# Nanobody mutations against a saposin B-type protein

The target is a saposin B-type domain-containing protein from Diabrotica balteata.

Target sequence: MKTTLFLAVLACVGLTVYGQKNDFFCDTCVSFATAIQNFVKEEIPLDQVEKDAQALCDLLPGDLKTFCEKDLLPEVEKIYNAVSSTSPQEICQDLELC

Starting nanobody, numbered sequentially along the chain: QVQLQESGGGLVQAGGSLRLSCAASGNFSDLIYVGWYRQAPGKEREFVAGILDGLIYYADSVKGRFTISRDNAKNTVYLQMNSLKPEDTAVYYCAAVYSGDPTAYWGQGTQVTVSS

Folding the sequences together gives this model.
């Protein structure tokens, strides 16, 4: 989301609506990666983390479910391997979801 | 096995408040996600509110009126429902996902009836 403080009111309204959904997707990615980080600290194996992630996606509503299934689940292994050395926020930025 | 039990439903007049509870028999430290869902007669179950590792989501229809919260010491998730409307009438369910357990758990539901 590129936003400058002098954006027109119409742009701010449009960006607010779109940004709210994007903020939820970015925030959802960060929470997802943080949960995986805790699983790694608890030594939960990757195959179990993948199953937990699928169960989570099944409960999320509408656009968040689609986002979880299409943008997060395919990246579970990458996130799992990265969280010991890279923060959840940076991981989600690298995935271009933030 | 984890069991979820909802409580706190009942009959209330429009504009009133109720607080729902979802008590879990399992260890809350393993809880990844908990959410509230509702199903009115003849309608599909719909999302109400959820918590994913501290991130809170609300359906648009309940924003500003409902508050979801979690008390780890009591292994309980709450749904505070204020400014209730007749269209909030439904059976309310909690659902949860735990780490290390790929099964989504559902409660049996608690009835909320809002009269005008």
């Amino acid at each position: 989301m590129k936003t400058t403080l002098f954006l027109a009111v119409l742009a701010c309204v449009g960006l607010t609506v779109y940004g709210q959904k994007n903020d939820f997707f970015c925030d959802t990615c960060v929470s997802f990666a943080t949960a995986i980080q805790n699983f790694v600290k608890e030594e939960i194996p990757l195959d179990q983390v993948e199953k937990d992630a699928q169960a989570l996606c099944d409960l999320l509503p509408g656009d968040l479910k689609t986002f979880c299934e299409k943008d997060l689940l395919p990246e579970v292994e990458k996130i799992y391997n990265a969280v010991s050395s890279t923060s959840p926020q940076e991981i989600c930025q690298d995935l271009e979801l933030c | 096995q984890v069991q979820l039990q909802e409580s706190g439903g009942g009959l209330v007049q429009a504009g009133g408040s109720l607080r729902l509870s979802c008590a879990a028999s399992g260890n809350f430290s393993d809880l990844i996600y908990v959410g509230w869902y509702r199903q009115a007669p003849g309608k599909e179950r719909e999302f109400v509110a959820g918590i994913l590792d501290g991130l809170i989501y609300y359906a648009d229809s309940v924003k500003g009126r409902f508050t979801i919260s979690r008390d780890n010491a009591k292994n309980t998730v709450y749904l505070q429902m204020n400014s209730l409307k007749p269209e909030d009438t439904a059976v309310y369910y909690c659902a949860a996902v735990y780490s290390g357990d790929p099964t989504a758990y559902w409660g049996q539901g608690t009835q909320v009836t809002v009269s005008s």

All structures and effects on binding here are a model's predictions, presumably reasonable but not measured.

## The CDR2 and CDR3 loops

The first mutant pairs Y57T in CDR2 with G100Y in CDR3. Y57 hydrogen-bonds to target T28 and lies against L64, while the G100 backbone bonds to target D52. With both mutations, the predicted complex appears far less stable than that of the starting design, which remains the template (the best design so far). No reliable pose emerges. Threonine may be too short to replace the ring, but either mutation could be responsible.

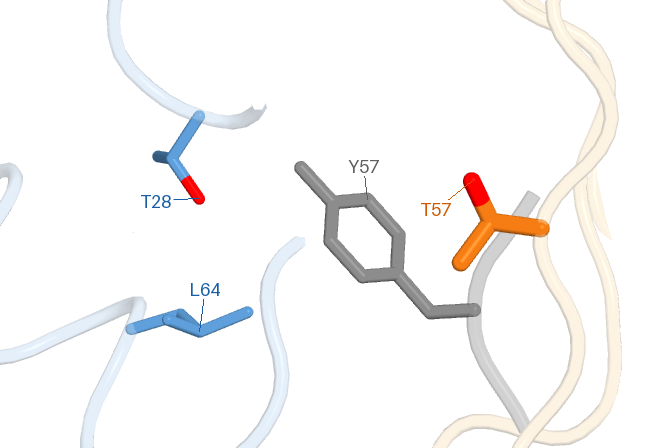
Y57T near target T28 and L64, with the old side chain gray, the new one orange and target residues blue. Throughout, dashed lines are the polar contacts of just the one model drawn; some don't hold up in repeat predictions, and the text doesn't count them.

Next is P102R, replacing a CDR3 proline that rests on target K51. The binder's predicted hold is weaker. Arginine still touches K51 but brings like charges together, a plausible cause. Binder V97 also loses target L59, and binder D101 loses its backbone bond to D52.

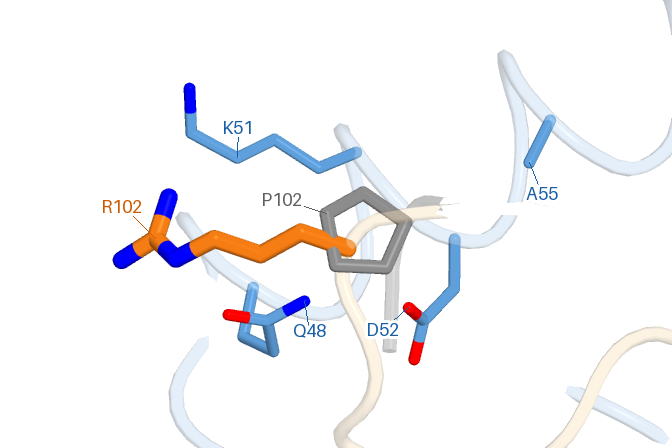
P102R with target Q48, K51, D52 and A55.

L55G, A95G, S99P and P102L come together. The original residues touch target D27 and S31 (L55), L59 (A95), F39 (S99) and K51 (P102). This mutant is predicted to bind far less strongly than the template. It has no dependable pose, so lost packing and a distorted CDR3 are both only guesses.

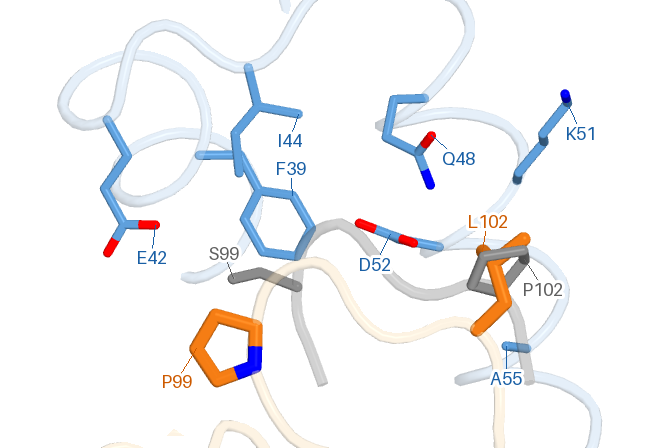
P102L and S99P with target F39, E42, I44, Q48, K51, D52 and A55.

G100Y now appears alone, at the glycine whose backbone bonds to target D52. Against the template, predicted binding is weaker. The tyrosine meets target E42 and binder I32 gains A35, but the backbone bonds from positions 100 and 101 to D52 disappear. So do the contacts of binder D53 with T34 and binder A95 with L59. The ring seems to shift the binder. Since the first mutant fares worse still, Y57T probably does harm of its own.

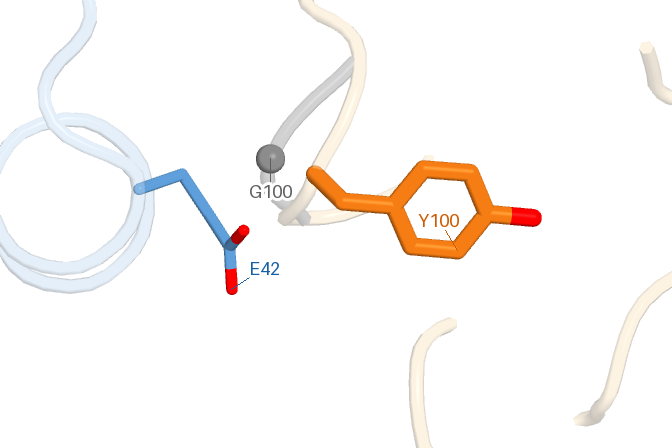
G100Y near target E42, with the old binder laid onto the new pose.

## CDR3 along the target's helices

S99T alters a serine that sits against target F39. It is expected to strengthen the complex, and it joins the template. Threonine keeps the same partner, so the contacts don't explain the gain. Its extra methyl group may fit the aromatic ring more snugly or steady the loop.

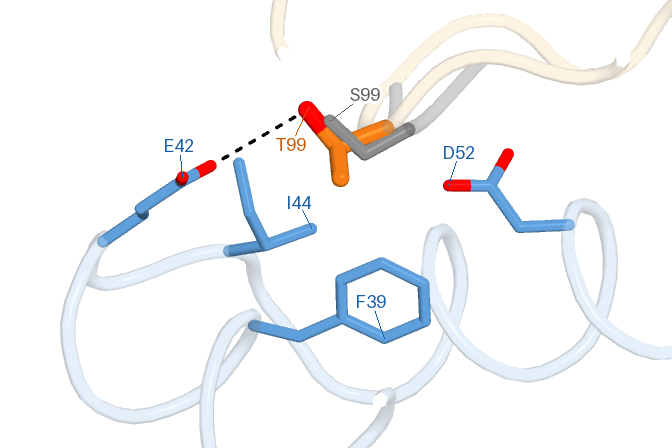
S99T with target F39, E42, I44 and D52.

V97I lengthens a side chain that, in this template, touches target A55. The modelled complex appears about as stable as before, and the mutation is not kept. Isoleucine reaches L56 and L59 as well, but binder A95 loses L59, so the changes may cancel.

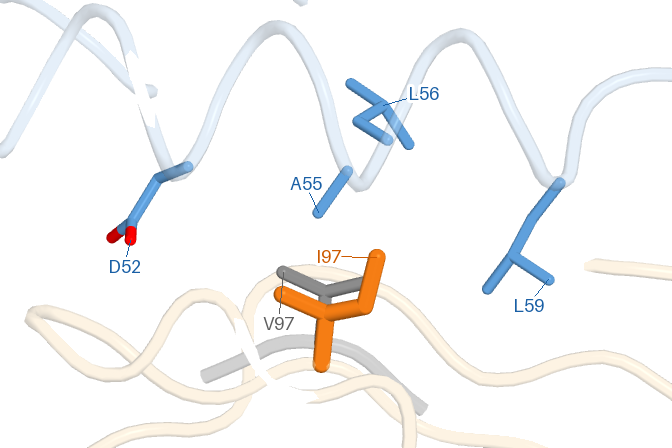
V97I with target D52, A55, L56 and L59.

The following mutant combines Y33T, L55I, G100T and A104V. In CDR1, Y33 lies on target L56, L59 and L60. Binder L55 touches D27 and S31, G100 bonds to D52, and A104 touches L59. The predicted hold is far weaker, and the model cannot place the binder with confidence. Taking a large ring off the leucine patch is a plausible cause, though it is not isolated here.

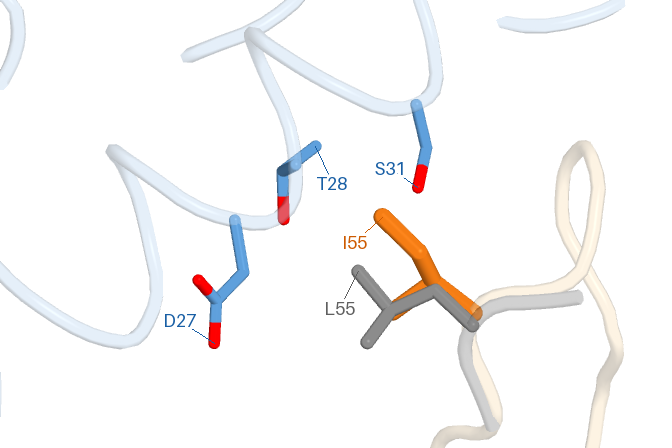
L55I near target D27, T28 and S31, with the mutant laid onto the earlier design's pose.

L55T and P102G replace the leucine against target D27 and S31 and the proline against target K51. This mutant is predicted to bind more strongly and becomes the template. T55 hydrogen-bonds to S31, which binder D53 now touches too, and the G102 backbone bonds to target D52. A hydroxyl plausibly suits the polar surface around S31, and glycine offers the backbone NH that proline lacks. The credit cannot be divided between them.

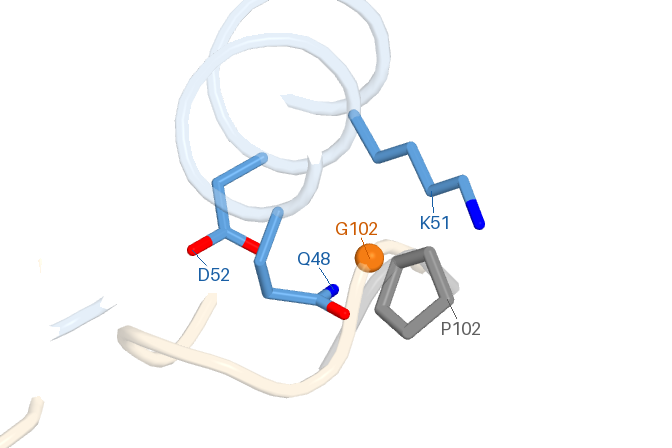
P102G with target Q48, K51 and D52.

G100R adds a long, positive side chain where the backbone now bonds to target Q48 and D52. Compared with the template, predicted binding is about equivalent, so glycine stays. Arginine preserves those bonds, lies against target I44 and hydrogen-bonds to the E42 backbone, while binder V97 regains L59. The added contacts bring no clear gain, but this position evidently can take a large, flexible residue.

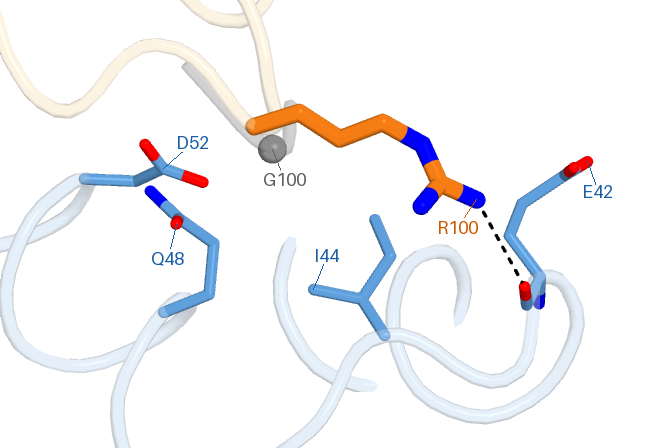
G100R with target E42, I44, Q48 and D52.

## Around target S31 and D52

S29H, L52Q, D53N and G102H are made together. Binder S29 only grazes target E42. L52 sits on S31 and L56, with a backbone bond to S31, while D53 touches S31 and T34, and G102 bonds to target D52. The set is expected to weaken the complex greatly, and no convincing pose results. Polar glutamine beside L56 and a ring at 102 are both suspects.

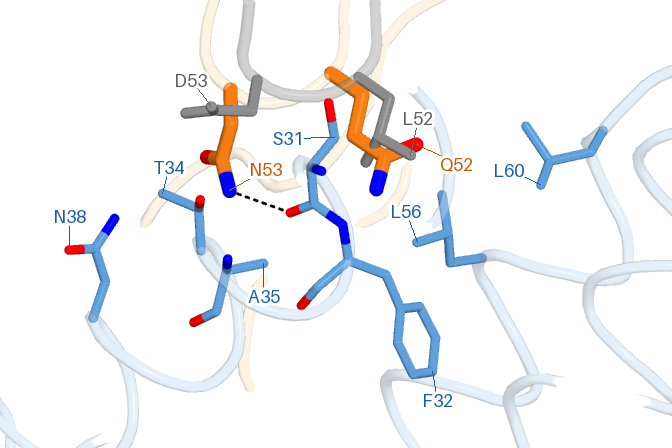
L52Q and D53N with target S31, F32, T34, A35, N38, L56 and L60.

V97I returns with T103G. V97 touches target A55, and T103 only brushes D52 and A55. The predicted complex appears about as stable as the template's, and the pair is not kept. I97 again adds L56 and L59, G103 remains peripheral, and binder T99 gains a hydrogen bond to E42. Perhaps offsetting this, binder Y33 loses L60, A104 loses L59, and D101 loses its bond to D52.

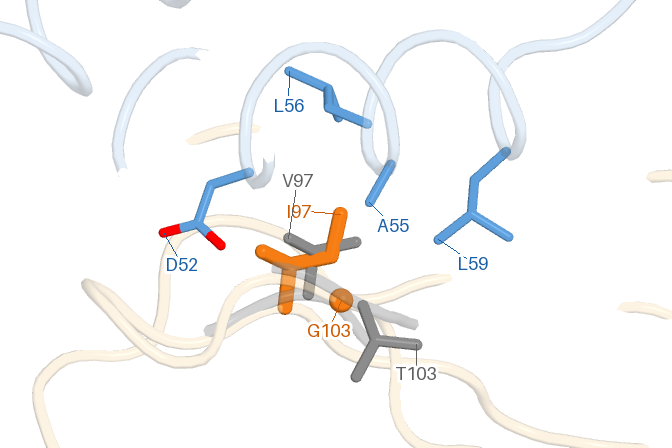
V97I and T103G with target D52, A55, L56 and L59.

Y57L and G100F come next. Y57 currently touches target F24 and L64 and bonds to T28, while G100 bonds to Q48 and D52. The binder's modelled hold is far weaker. L57 retains only L64. F100 meets I44 and keeps the D52 bond but loses Q48, and binder D101 and D53 lose target D52 and S31 respectively, although V97 gains L59. Both mutations may contribute, since leucine has no hydroxyl for T28 and a ring at 100 has already proved unfavorable.

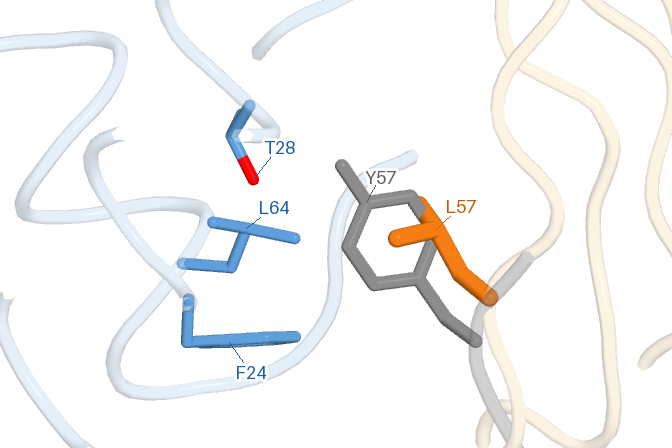
Y57L with target F24, T28 and L64.

G102L and T103Y enlarge the glycine bonded to target D52 and the threonine at the fringe of D52 and A55. The mutant is predicted to bind far less strongly than the template. L102 lies against Q48 and K51 without the D52 bond, Y103 hardly reaches A55, and binder V97 loses A55. Bulk here probably keeps the loop from settling against the helix.

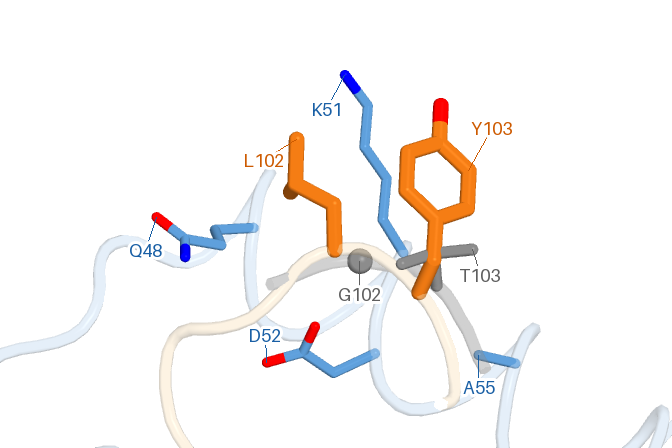
G102L and T103Y with target Q48, K51, D52 and A55.

## CDR1 and the neighboring CDR3 loop

Another mutant carries I32R, Y33E, T99S and G100S. Binder I32 touches target F39 and D52, Y33 covers L56, L59 and L60, T99 touches F39, and G100 bonds to Q48 and D52. Relative to the template, predicted binding is far weaker, with no trustworthy pose. Burying charges against hydrophobic residues is the likeliest problem, and reversing S99T may add to it.

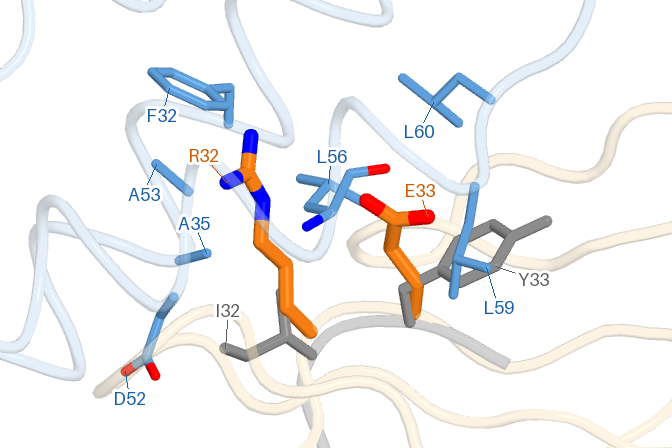
Y33E and I32R with target F32, A35, D52, A53, L56, L59 and L60, with the mutant laid onto the earlier design's pose.

D30V is combined with V97I, G100R and T103G. Binder D30 sits near the like-charged target E42, V97 touches A55, G100 bonds to Q48 and D52, and T103 skims D52 and A55. Together they are expected to strengthen the complex, and all four enter the template.

V30 rests on target N38 and E42, R100 forms a salt bridge with E42, and I97 spans A55, L56 and L59. The backbone bond to D52 now comes from G103 instead of positions 100 to 102. Binder I32 gains A35 and T99 gains N38 and E42, while A95 loses L59. The other mutations were neutral earlier, which points toward D30V, but it is never tested alone. Removing a repelling charge and supplying an attracting one may work jointly.

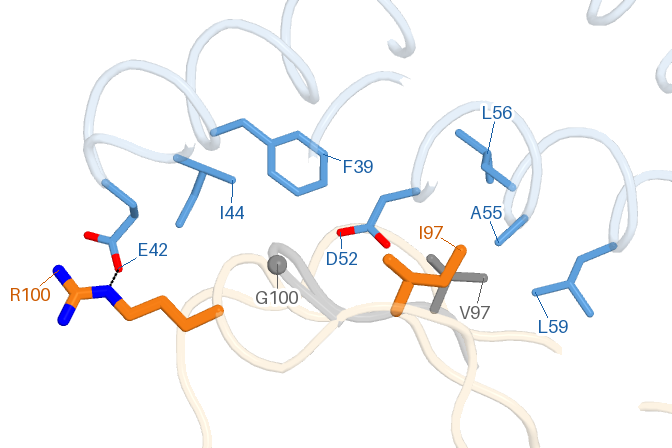
V97I and G100R with target F39, E42, I44, D52, A55, L56 and L59.

Y33K replaces the ring lying on target L56, L59 and L60. Carrying it, the predicted complex appears far less stable than the template's, and no reliable pose is found. This single mutation suggests that a flexible, charged side chain cannot substitute for the ring on the leucine patch.

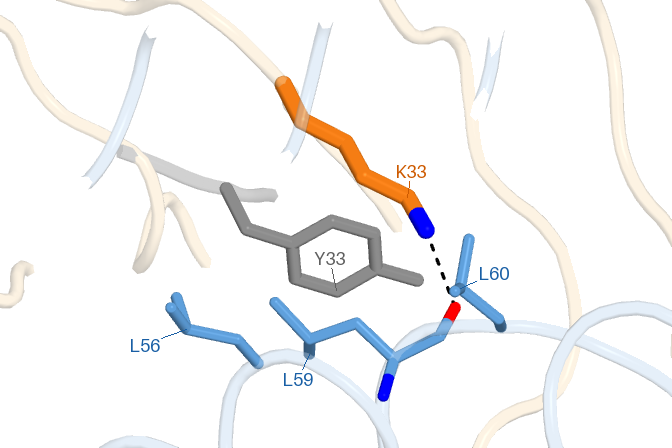
Y33K with target L56, L59 and L60.

Y33F removes only the hydroxyl from the same ring over those leucines. The predicted hold is essentially unchanged, and tyrosine stays. Phenylalanine touches the same target residues, so the ring seems to matter and the hydroxyl to be dispensable.

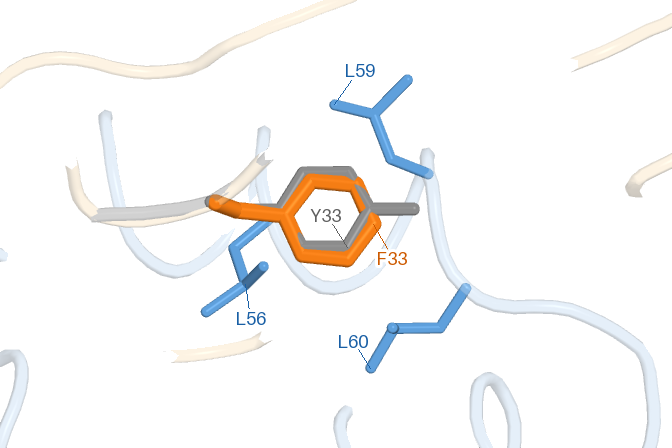
Y33F with target L56, L59 and L60.

## The whole interface

The best design carries D30V, L55T, V97I, S99T, G100R, P102G and T103G. It is predicted to bind far better than the starting nanobody, with a confidently modelled interface.

Final sequence: QVQLQESGGGLVQAGGSLRLSCAASGNFSVLIYVGWYRQAPGKEREFVAGILDGTIYYADSVKGRFTISRDNAKNTVYLQMNSLKPEDTAVYYCAAIYTRDGGAYWGQGTQVTVSS

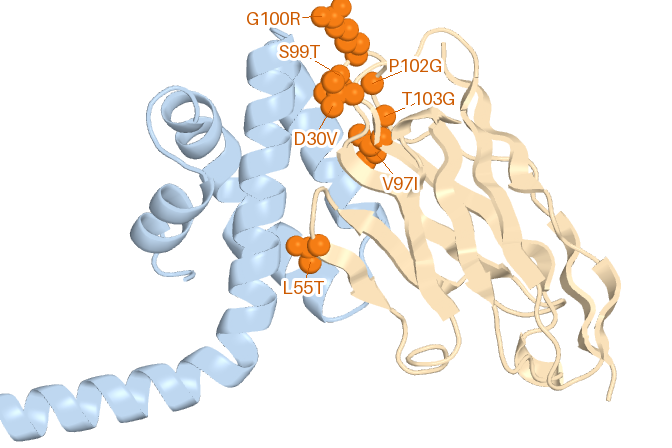
The final complex, with the target pale blue, the binder pale orange and side chains that differ from the start as orange spheres.

The predictions favor hydrophobic cover for target L56, L59 and L60, above all a tyrosine or phenylalanine at binder position 33. Binder L52, valine or isoleucine at 97, and framework Y37 and W106 surround the patch, with F47 on target P61. Nearby, binder Y57 supplies both a ring for F24 and L64 and a hydroxyl for T28.

At the edges, they favor threonine at binder 99 against target F39 and, as part of combinations, threonine at 55 for S31 and valine at 30 with arginine at 100 around E42. Glycines at 102 and 103 suit a CDR3 whose backbone bonds to target D52.

They disfavor charge on the leucine patch, arginine at 102 beside target K51 and a ring at 100. Less certainly, they also disfavor an acid near target E42, a smaller residue at 57 and bulk at 102 and 103.